# Side-chain replacements in a minibinder for gamma-glutamylcyclotransferase

Target, gamma-glutamylcyclotransferase from Myxococcia: MQAVYFAYGSNLLASRMRGRVPSAEPRGPARLAGHRLTTDKRGRDGTGKANLRPGPGECVWGLVWSLDAGDWERLDAIETDYRRVAVDLVGSGGERIRAETYLSDRLTDDPALDPEYKRCLVDGARAHGLPDDWVRLLEALPEQAA

Starting minibinder, 71 residues: SSEAEVERRIREAREVIERAERGEASAEELERVFEALERLIRRTSPSSPRYQEMFRLLQQLFFQLEDRRRQ

Predicted starting complex, target first:
């Protein structure tokens, strides 16, 4: 039985996602309407992490993964301090996709990303053909100085 | 100077977004405003109090561009 997962953070990068969840297979770009991308989830390493907040008139692009349904437990354990929620997506071809994703109310006042983490977002988005303007938006995300 | 440019770009972005919501902004204008704001953000300190506001406006501009391109 396959699960459908929407990634908008570091799991956009295939090498990272497959290292975490070997059953994961990419299924294509999709967007989530009514939400905005933030980096205000508090990471245990002291950095900000990607997050979703309500955003009427905004949307977030990401990648749809299929994975074995039994691997939700593995992914839940990896996504520390996130909660899993159901969402409705629109694929790049206009198709409706029901999925689950992660978001968090565990916020930080310092939303700067680790540079390596930000690279996962940018490289993953580029590799999977997310819109060029979305990639440029990801490049504009705040990051900590090296 | 830098503060004045930030203020100007924020006003420009808000005005263009409002017009776009009424169907009164071209894709070309939205693209110019998006590009200008994106460049400004990239040379702005993440600790600036205006950084998050500018990023949210960039995201709103993105949505308007997506909407017009799909029409």
């Amino acid at each position: 039985m396959q699960a459908v997962y929407f990634a908008y953070g570091s799991n956009l990068l295939a090498s990272r996602m497959r290292g975490r969840v070997p059953s994961a297979e990419p299924r294509g770009p999709a967007r989530l309407a009514g939400h905005r991308l933030t980096t205000d989830k508090r990471g245990r390493d002291g950095t900000g992490k990607a997050n979703l907040r309500p955003g009427p008139g905004e949307c977030v692009w990401g990648l749809v993964w299929s994975l074995d349904a039994g691997d939700w437990e593995r992914l839940d354990a990896i996504e520390t301090d996130y909660r899993r929620v159901a969402v409705d997506l629109v694929g790049s071809g206009g198709e409706r996709i029901r999925a689950e994703t992660y978001l968090s109310d565990r916020l930080t006042d310092d939303p700067a990303l680790d540079p390596e983490y930000k690279r996962c977002l940018v490289d993953g988005a580029r590799a999977h053909g997310l819109p060029d303007d979305w990639v440029r938006l990801l490049e504009a995300l705040p990051e900590q100085a090296a | 100077s830098s503060e004045a440019e930030v203020e100007r770009r924020i006003r420009e972005a808000r005005e263009v977004i409002e017009r776009a919501e009424r169907g009164e902004a071209s894709a070309e204008e939205l693209e110019r405003v998006f590009e200008a704001l994106e460049r400004l953000i990239r040379r702005t300190s993440p600790s600036s109090p205006r950084y998050q506001e500018m990023f949210r406006l960039l995201q709103q501009l993105f949505f308007q561009l997506e909407d017009r391109r799909r029409q």

The site on the target combined a helical stretch (D133, W134, R136, L137, E139, A140), strand residues (R31, R36, L37, C59, W61) and neighbouring loops. The binder faced it with its second and third helices and the loop between them.

All structures and binding outcomes here were computed, not measured. Each candidate was made from, and compared with, the best design so far, called the incumbent.

## Candidate 1: F55D and R70M

Against the target, the F55D/R70M variant was predicted to perform far worse than the starting design, which remained the incumbent. No reliable bound arrangement emerged. Binder F55 had rested on target L137, A140 and L141, a nonpolar patch where aspartate would be costly to bury. Binder R70 had lain near the like charge of target R31. Losing the phenylalanine seemed the likelier cause, although the two replacements were not separated.

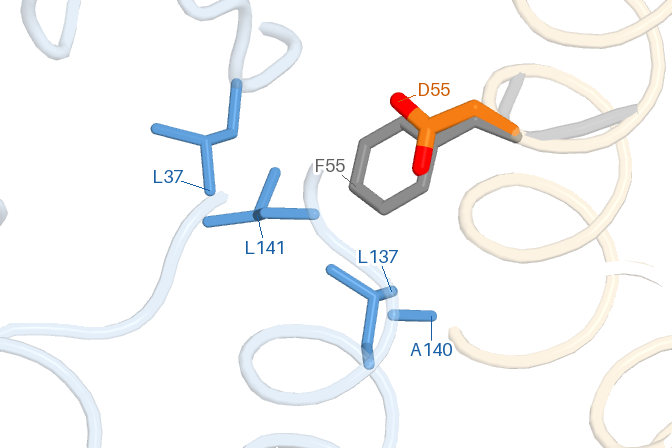
F55D laid onto the earlier design's pose, with the old side chain gray, the new one orange and target L37, L137, A140 and L141 blue. Throughout, dashed lines are the polar contacts of just the one model drawn; the text follows the consensus of the predictions, so the two can differ.

## Candidate 2: E35R

E35R was expected to leave the binder better able to bind the target, and this candidate became the incumbent. Binder E35 had only grazed target R136, whereas the arginine lay against it. Arginines can stack their flat guanidinium groups despite sharing a charge, so the added contact may have outweighed the repulsion.

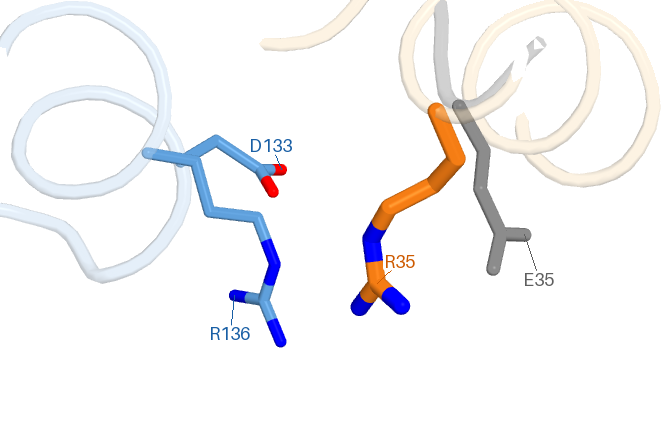
E35R with target D133 and R136.

## Candidate 3: F34Y and R56T

The prediction was that F34Y with R56T greatly weakened binding, and the pair was dropped. The complex could not be modelled with confidence. Binder F34 had leaned on target D133 and R136, while binder R56 had lain along target R36 and formed a salt bridge with target E58. Tyrosine added a hydroxyl to accommodate, and threonine lacked arginine's reach and charge. Either could have been responsible.

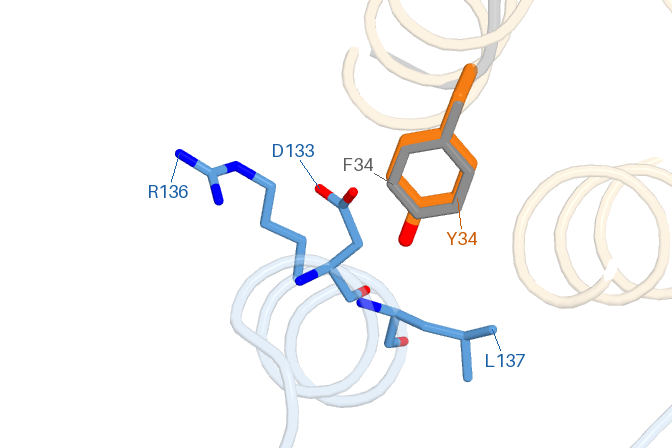
F34Y laid onto the earlier design's pose, with target D133, R136 and L137.

## Candidate 4: R42L and R56Y

The R42L/R56Y variant fell far below the incumbent in predicted performance and was discarded. Its placement on the target was uncertain. In the incumbent, binder R42 had touched target A140, and binder R56 had paired with target E58. Tyrosine could not preserve that salt bridge, but the simultaneous shortening at position 42 left the cause open.

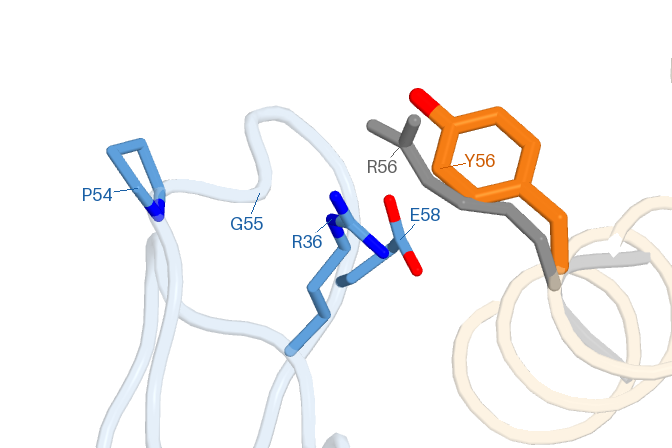
R56Y laid onto the earlier design's pose, with target R36, P54, G55 and E58.

## Candidate 5: S47R

With S47R, the binder was expected to be about as able to bind as before, so the incumbent was retained. Binder S47, in the loop, had made no persistent contact, and the arginine reached target D110 to form a salt bridge. Such peripheral ion pairs often yield little, because water already solvates both charges and a flexible side chain must be immobilized.

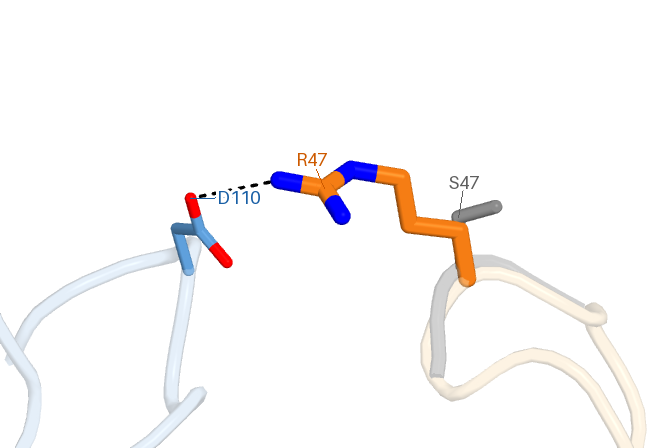
S47R with target D110.

## Candidate 6: F62E and R70F

Together, F62E and R70F were predicted to weaken binding severely, and neither was kept. No dependable pose was found. Binder F62 had nestled among target C59, W61, P131, D133 and W134. Glutamate would bring a negative charge into these largely nonpolar surroundings and close to D133. That offered a plausible explanation, although replacing binder R70, near target R31, may also have mattered.

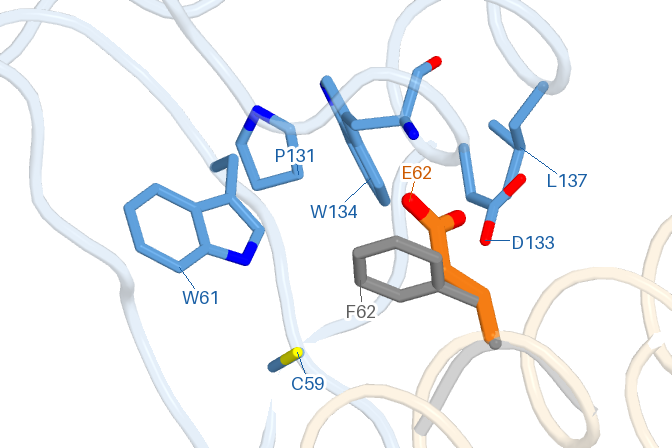
F62E laid onto the earlier design's pose, with target C59, W61, P131, D133, W134 and L137.

## Candidate 7: I41A

Against the target, the I41A variant was predicted to perform worse than the incumbent, which stayed. Both isoleucine and alanine merely brushed target A140, but binder L58 lost its contact with target L137. The isoleucine therefore may have acted indirectly, supporting the binder's third helix from its place on the second.

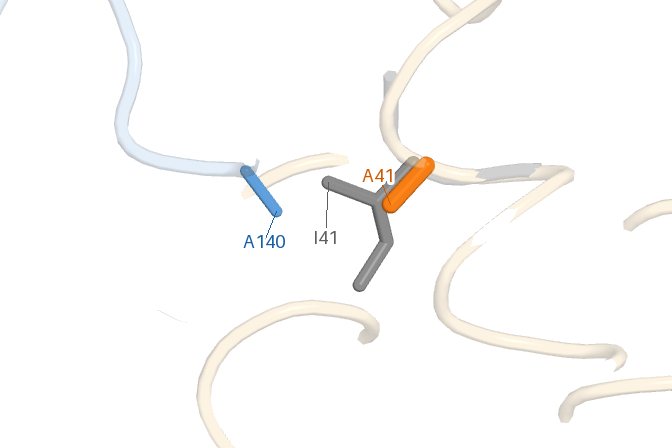
I41A with target A140.

## Candidate 8: Q59A

Q59A was expected to leave the binder far less able to bind, and it was rejected. The variant had no convincing docked position. Binder Q59 had fitted against target R36, L37 and L137 and hydrogen-bonded to the backbone of L37. Alanine offered neither the length nor the amide. As a lone replacement, it tied the loss to this glutamine, which probably served as a polar anchor.

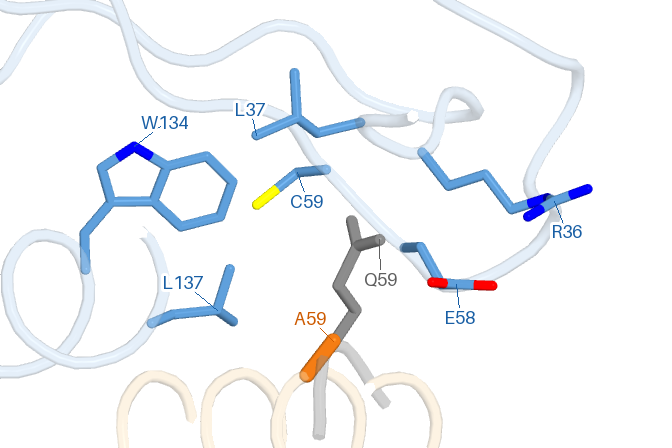
Q59A with target R36, L37, E58, C59, W134 and L137.

## Candidate 9: F62E and F63P

The calculation indicated that F62E with F63P sharply weakened binding, and the incumbent stood. The binding mode was left unresolved. Besides the ring of binder F62, this candidate lost that of F63, which had covered target G57, E58 and C59. Proline also lacks the backbone NH needed within a helix, so distortion of the third helix may have compounded the loss of aromatic surface.

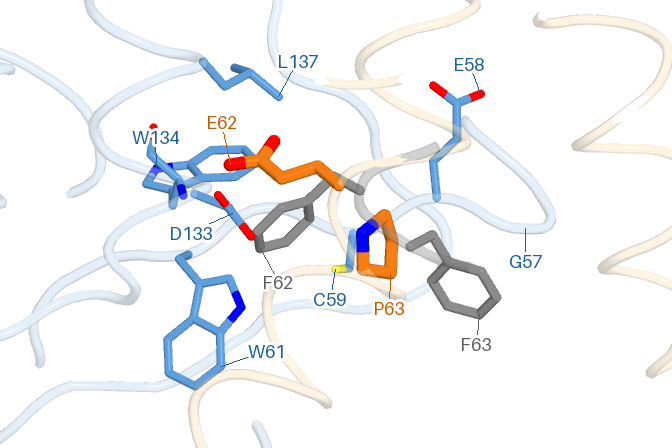
F62E and F63P laid onto the earlier design's pose, with target G57, E58, C59, W61, D133, W134 and L137.

## Candidate 10: E66L

The E66L variant was predicted to perform much worse than the incumbent and was set aside. Binder E66 had both touched and hydrogen-bonded to target W61. Leucine made only glancing contact with target R31, C59 and W61. A tryptophan neighbour might seem to invite a hydrophobic residue, but its indole NH is a hydrogen-bond donor, and an acceptor apparently suited this position better.

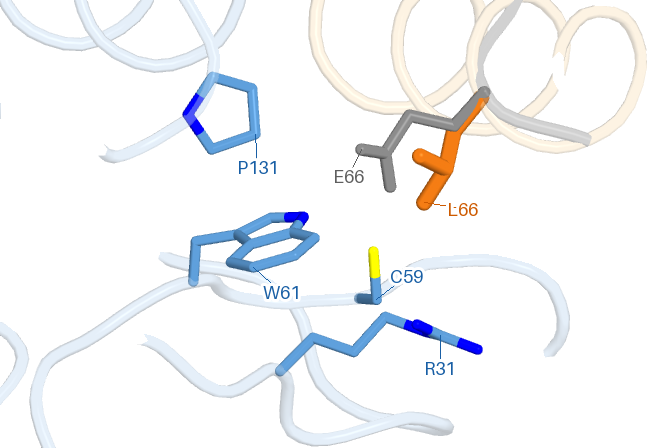
E66L with target R31, C59, W61 and P131.

## Candidate 11: Q52E and F62L

Q52E and F62L were expected to leave the binder much less able to bind, and were not adopted. Binder position 52 remained marginal, trading a faint contact with target P111 for one with R36. Binder L62 kept target D133 and W134 but no longer reached C59, W61 or P131. Elsewhere, binder Q59 gained target E58, while binder F55 lost target A140 and binder L58 lost target L137. Leucine was probably too small for the site, though Q52E could have contributed.

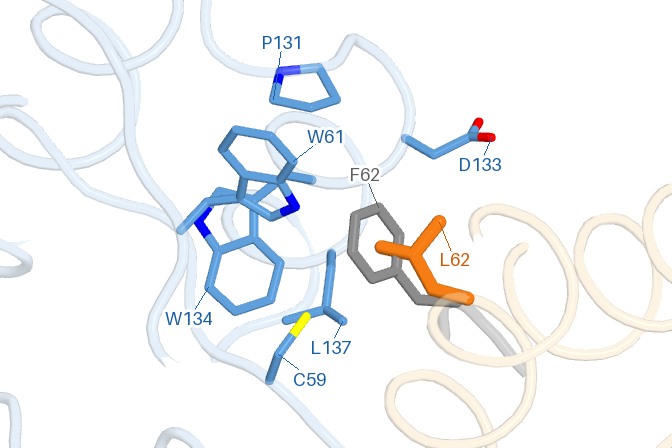
F62L with target C59, W61, P131, D133, W134 and L137.

## Candidate 12: F34Y

On its own, F34Y was predicted to weaken binding greatly, so phenylalanine was retained. The tyrosine stayed against target D133 and gained a hydrogen bond to its backbone. However, neither it nor binder R35 now lay against target R136. The new bond seemed to come at the expense of a more valuable fit. F34Y alone could thus account for candidate 3, which consequently said little about R56T.

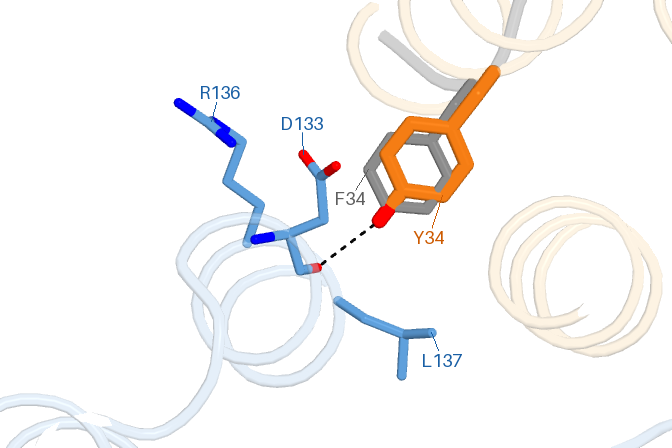
F34Y with target D133, R136 and L137.

## Candidate 13: E38Y and F55M

Against the target, the E38Y/F55M variant was predicted to outperform the incumbent, and it took over, carrying E35R with it. Binder Y38 kept the glutamate's contact with target R136 and added a hydrogen bond to target E139, exchanging an acid near that carboxylate for a donor. Binder M55 covered target L137, A140 and L141 as phenylalanine had, remaining nonpolar unlike the earlier aspartate. Either replacement, or both, could have supplied the gain.

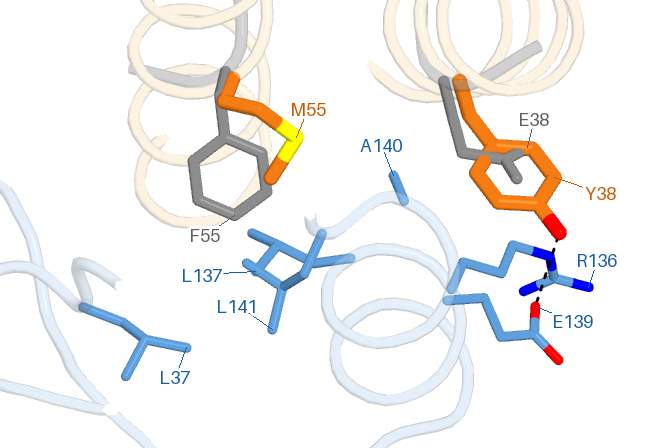
E38Y and F55M with target L37, R136, L137, E139, A140 and L141.

## Candidate 14: R42D and Q52D

R42D with Q52D was expected to leave the binder far less able to bind, and the pair was discarded. No trustworthy complex was obtained. In the new incumbent, binder R42 had rested on target E139 and A140 and formed a salt bridge with E139, whereas binder Q52 had only skimmed target P111 and P142. Turning the attraction to E139 into repulsion was the likelier cause, though it was not tested alone.

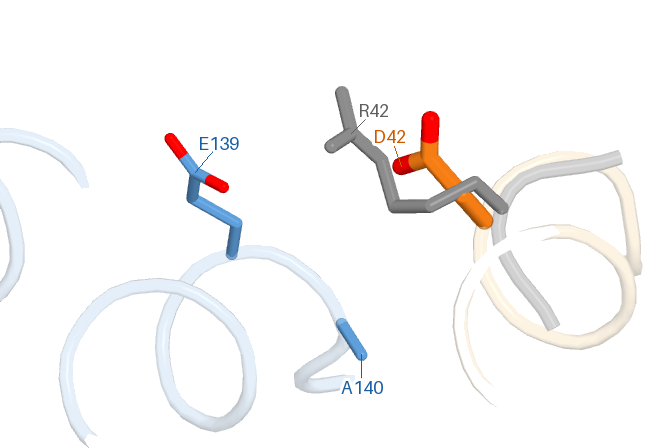
R42D laid onto the earlier design's pose, with target E139 and A140.

## Candidate 15: R56L and R70S

The prediction was that R56L and R70S weakened binding substantially, leaving the incumbent in place. Binder L56 still touched target R36 but lost the salt bridge to target E58, and binder S70 lost hold of target R31. Binder E31 came near the like charge of target D133, binder R42 left target A140, and binder E66 lost its hydrogen bond to target W61. Each replaced arginine had faced a target arginine, but relieving that repulsion apparently did not repay the lost contacts.

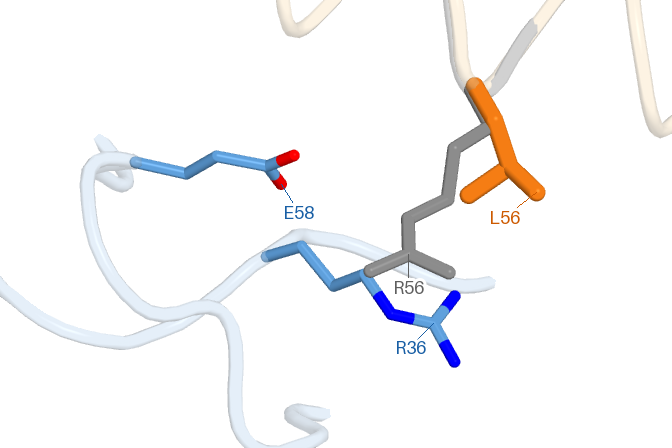
R56L with target R36 and E58.

## Candidate 16: L65F

The L65F variant was computed to perform far worse than the incumbent and went no further. Phenylalanine pressed against target D133, which binder L65 had scarcely reached. Meanwhile, binder R69 lost its salt bridge to D133, binder E66 its hydrogen bond to target W61, and binder R42 its contact with target A140. The larger ring presumably crowded the interface and displaced better interactions.

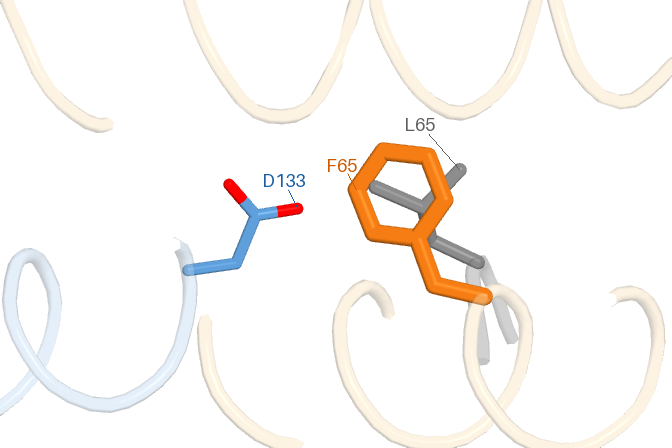
L65F with target D133.

## Candidate 17: I41V

I41V was expected to leave the binder less able to bind, and isoleucine was kept. Valine preserved the contact that binder I41 made with target A140 in this incumbent. As with alanine, however, binder L58 parted from target L137. The recurrence supported the inference that the full bulk of isoleucine helped position its neighbours.

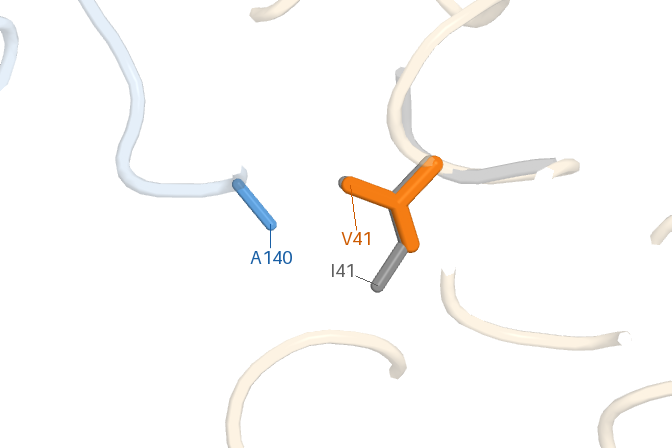
I41V with target A140.

## Candidate 18: I41M

I41M was predicted to weaken binding greatly, and the incumbent was unchanged. Methionine also touched target A140, but adjacent binder R42 no longer lay against target E139 and A140. Since both smaller residues and this longer, unbranched one fared worse, position 41 appeared to depend on the shape of isoleucine as well as its hydrophobicity.

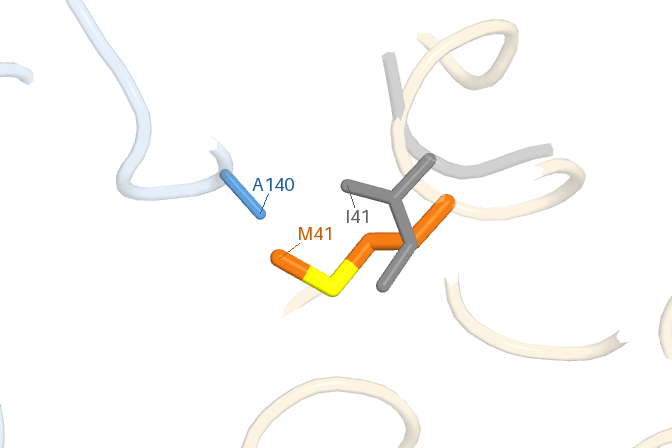
I41M with target A140.

## The resulting design

The best design overall was candidate 13, with E35R, E38Y and F55M: SSEAEVERRIREAREVIERAERGEASAEELERVFRALYRLIRRTSPSSPRYQEMMRLLQQLFFQLEDRRRQ

It was predicted to bind far better than the starting design, through a confidently modelled interface. In this complex, binder R35 also formed a salt bridge with target D133.

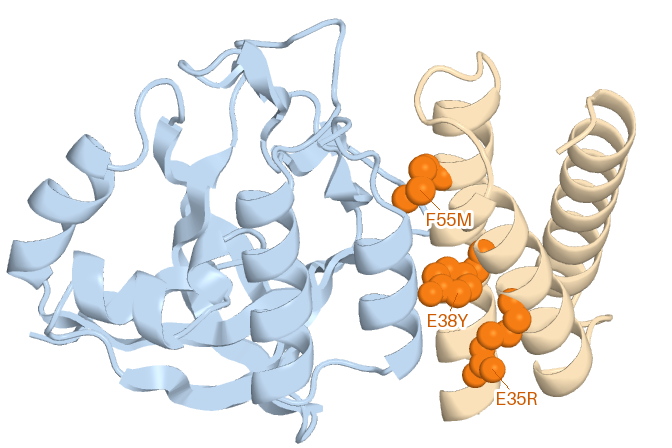
The final complex, with the target pale blue, the binder pale orange and side chains that differ from the start as orange spheres.

## What the predictions favored at this site

The predictions favored nonpolar side chains of well-matched shape on the binder: phenylalanine at 62 against target W61, P131 and W134, and methionine or phenylalanine at 55 over target L137, A140 and L141. The evidence for both came from paired replacements. Single replacements supported phenylalanine at 34, isoleucine at 41 and leucine at 65.

Among polar binder residues, they favored glutamine at 59 for the backbone of target L37, glutamate at 66 for target W61, and arginine at 35 beside target D133 and R136. Tyrosine at 38, bonded to target E139, was favored in company with M55. Arginines at 42 and 56, facing target E139 and E58, appeared worth keeping, although neither was varied alone.

The predictions disfavored designs that put acids on the nonpolar patches or opposite target E139, proline in the third helix, a hydroxyl on the ring at 34, or extra bulk at 65. A new contact was generally favored only when the surrounding ones survived.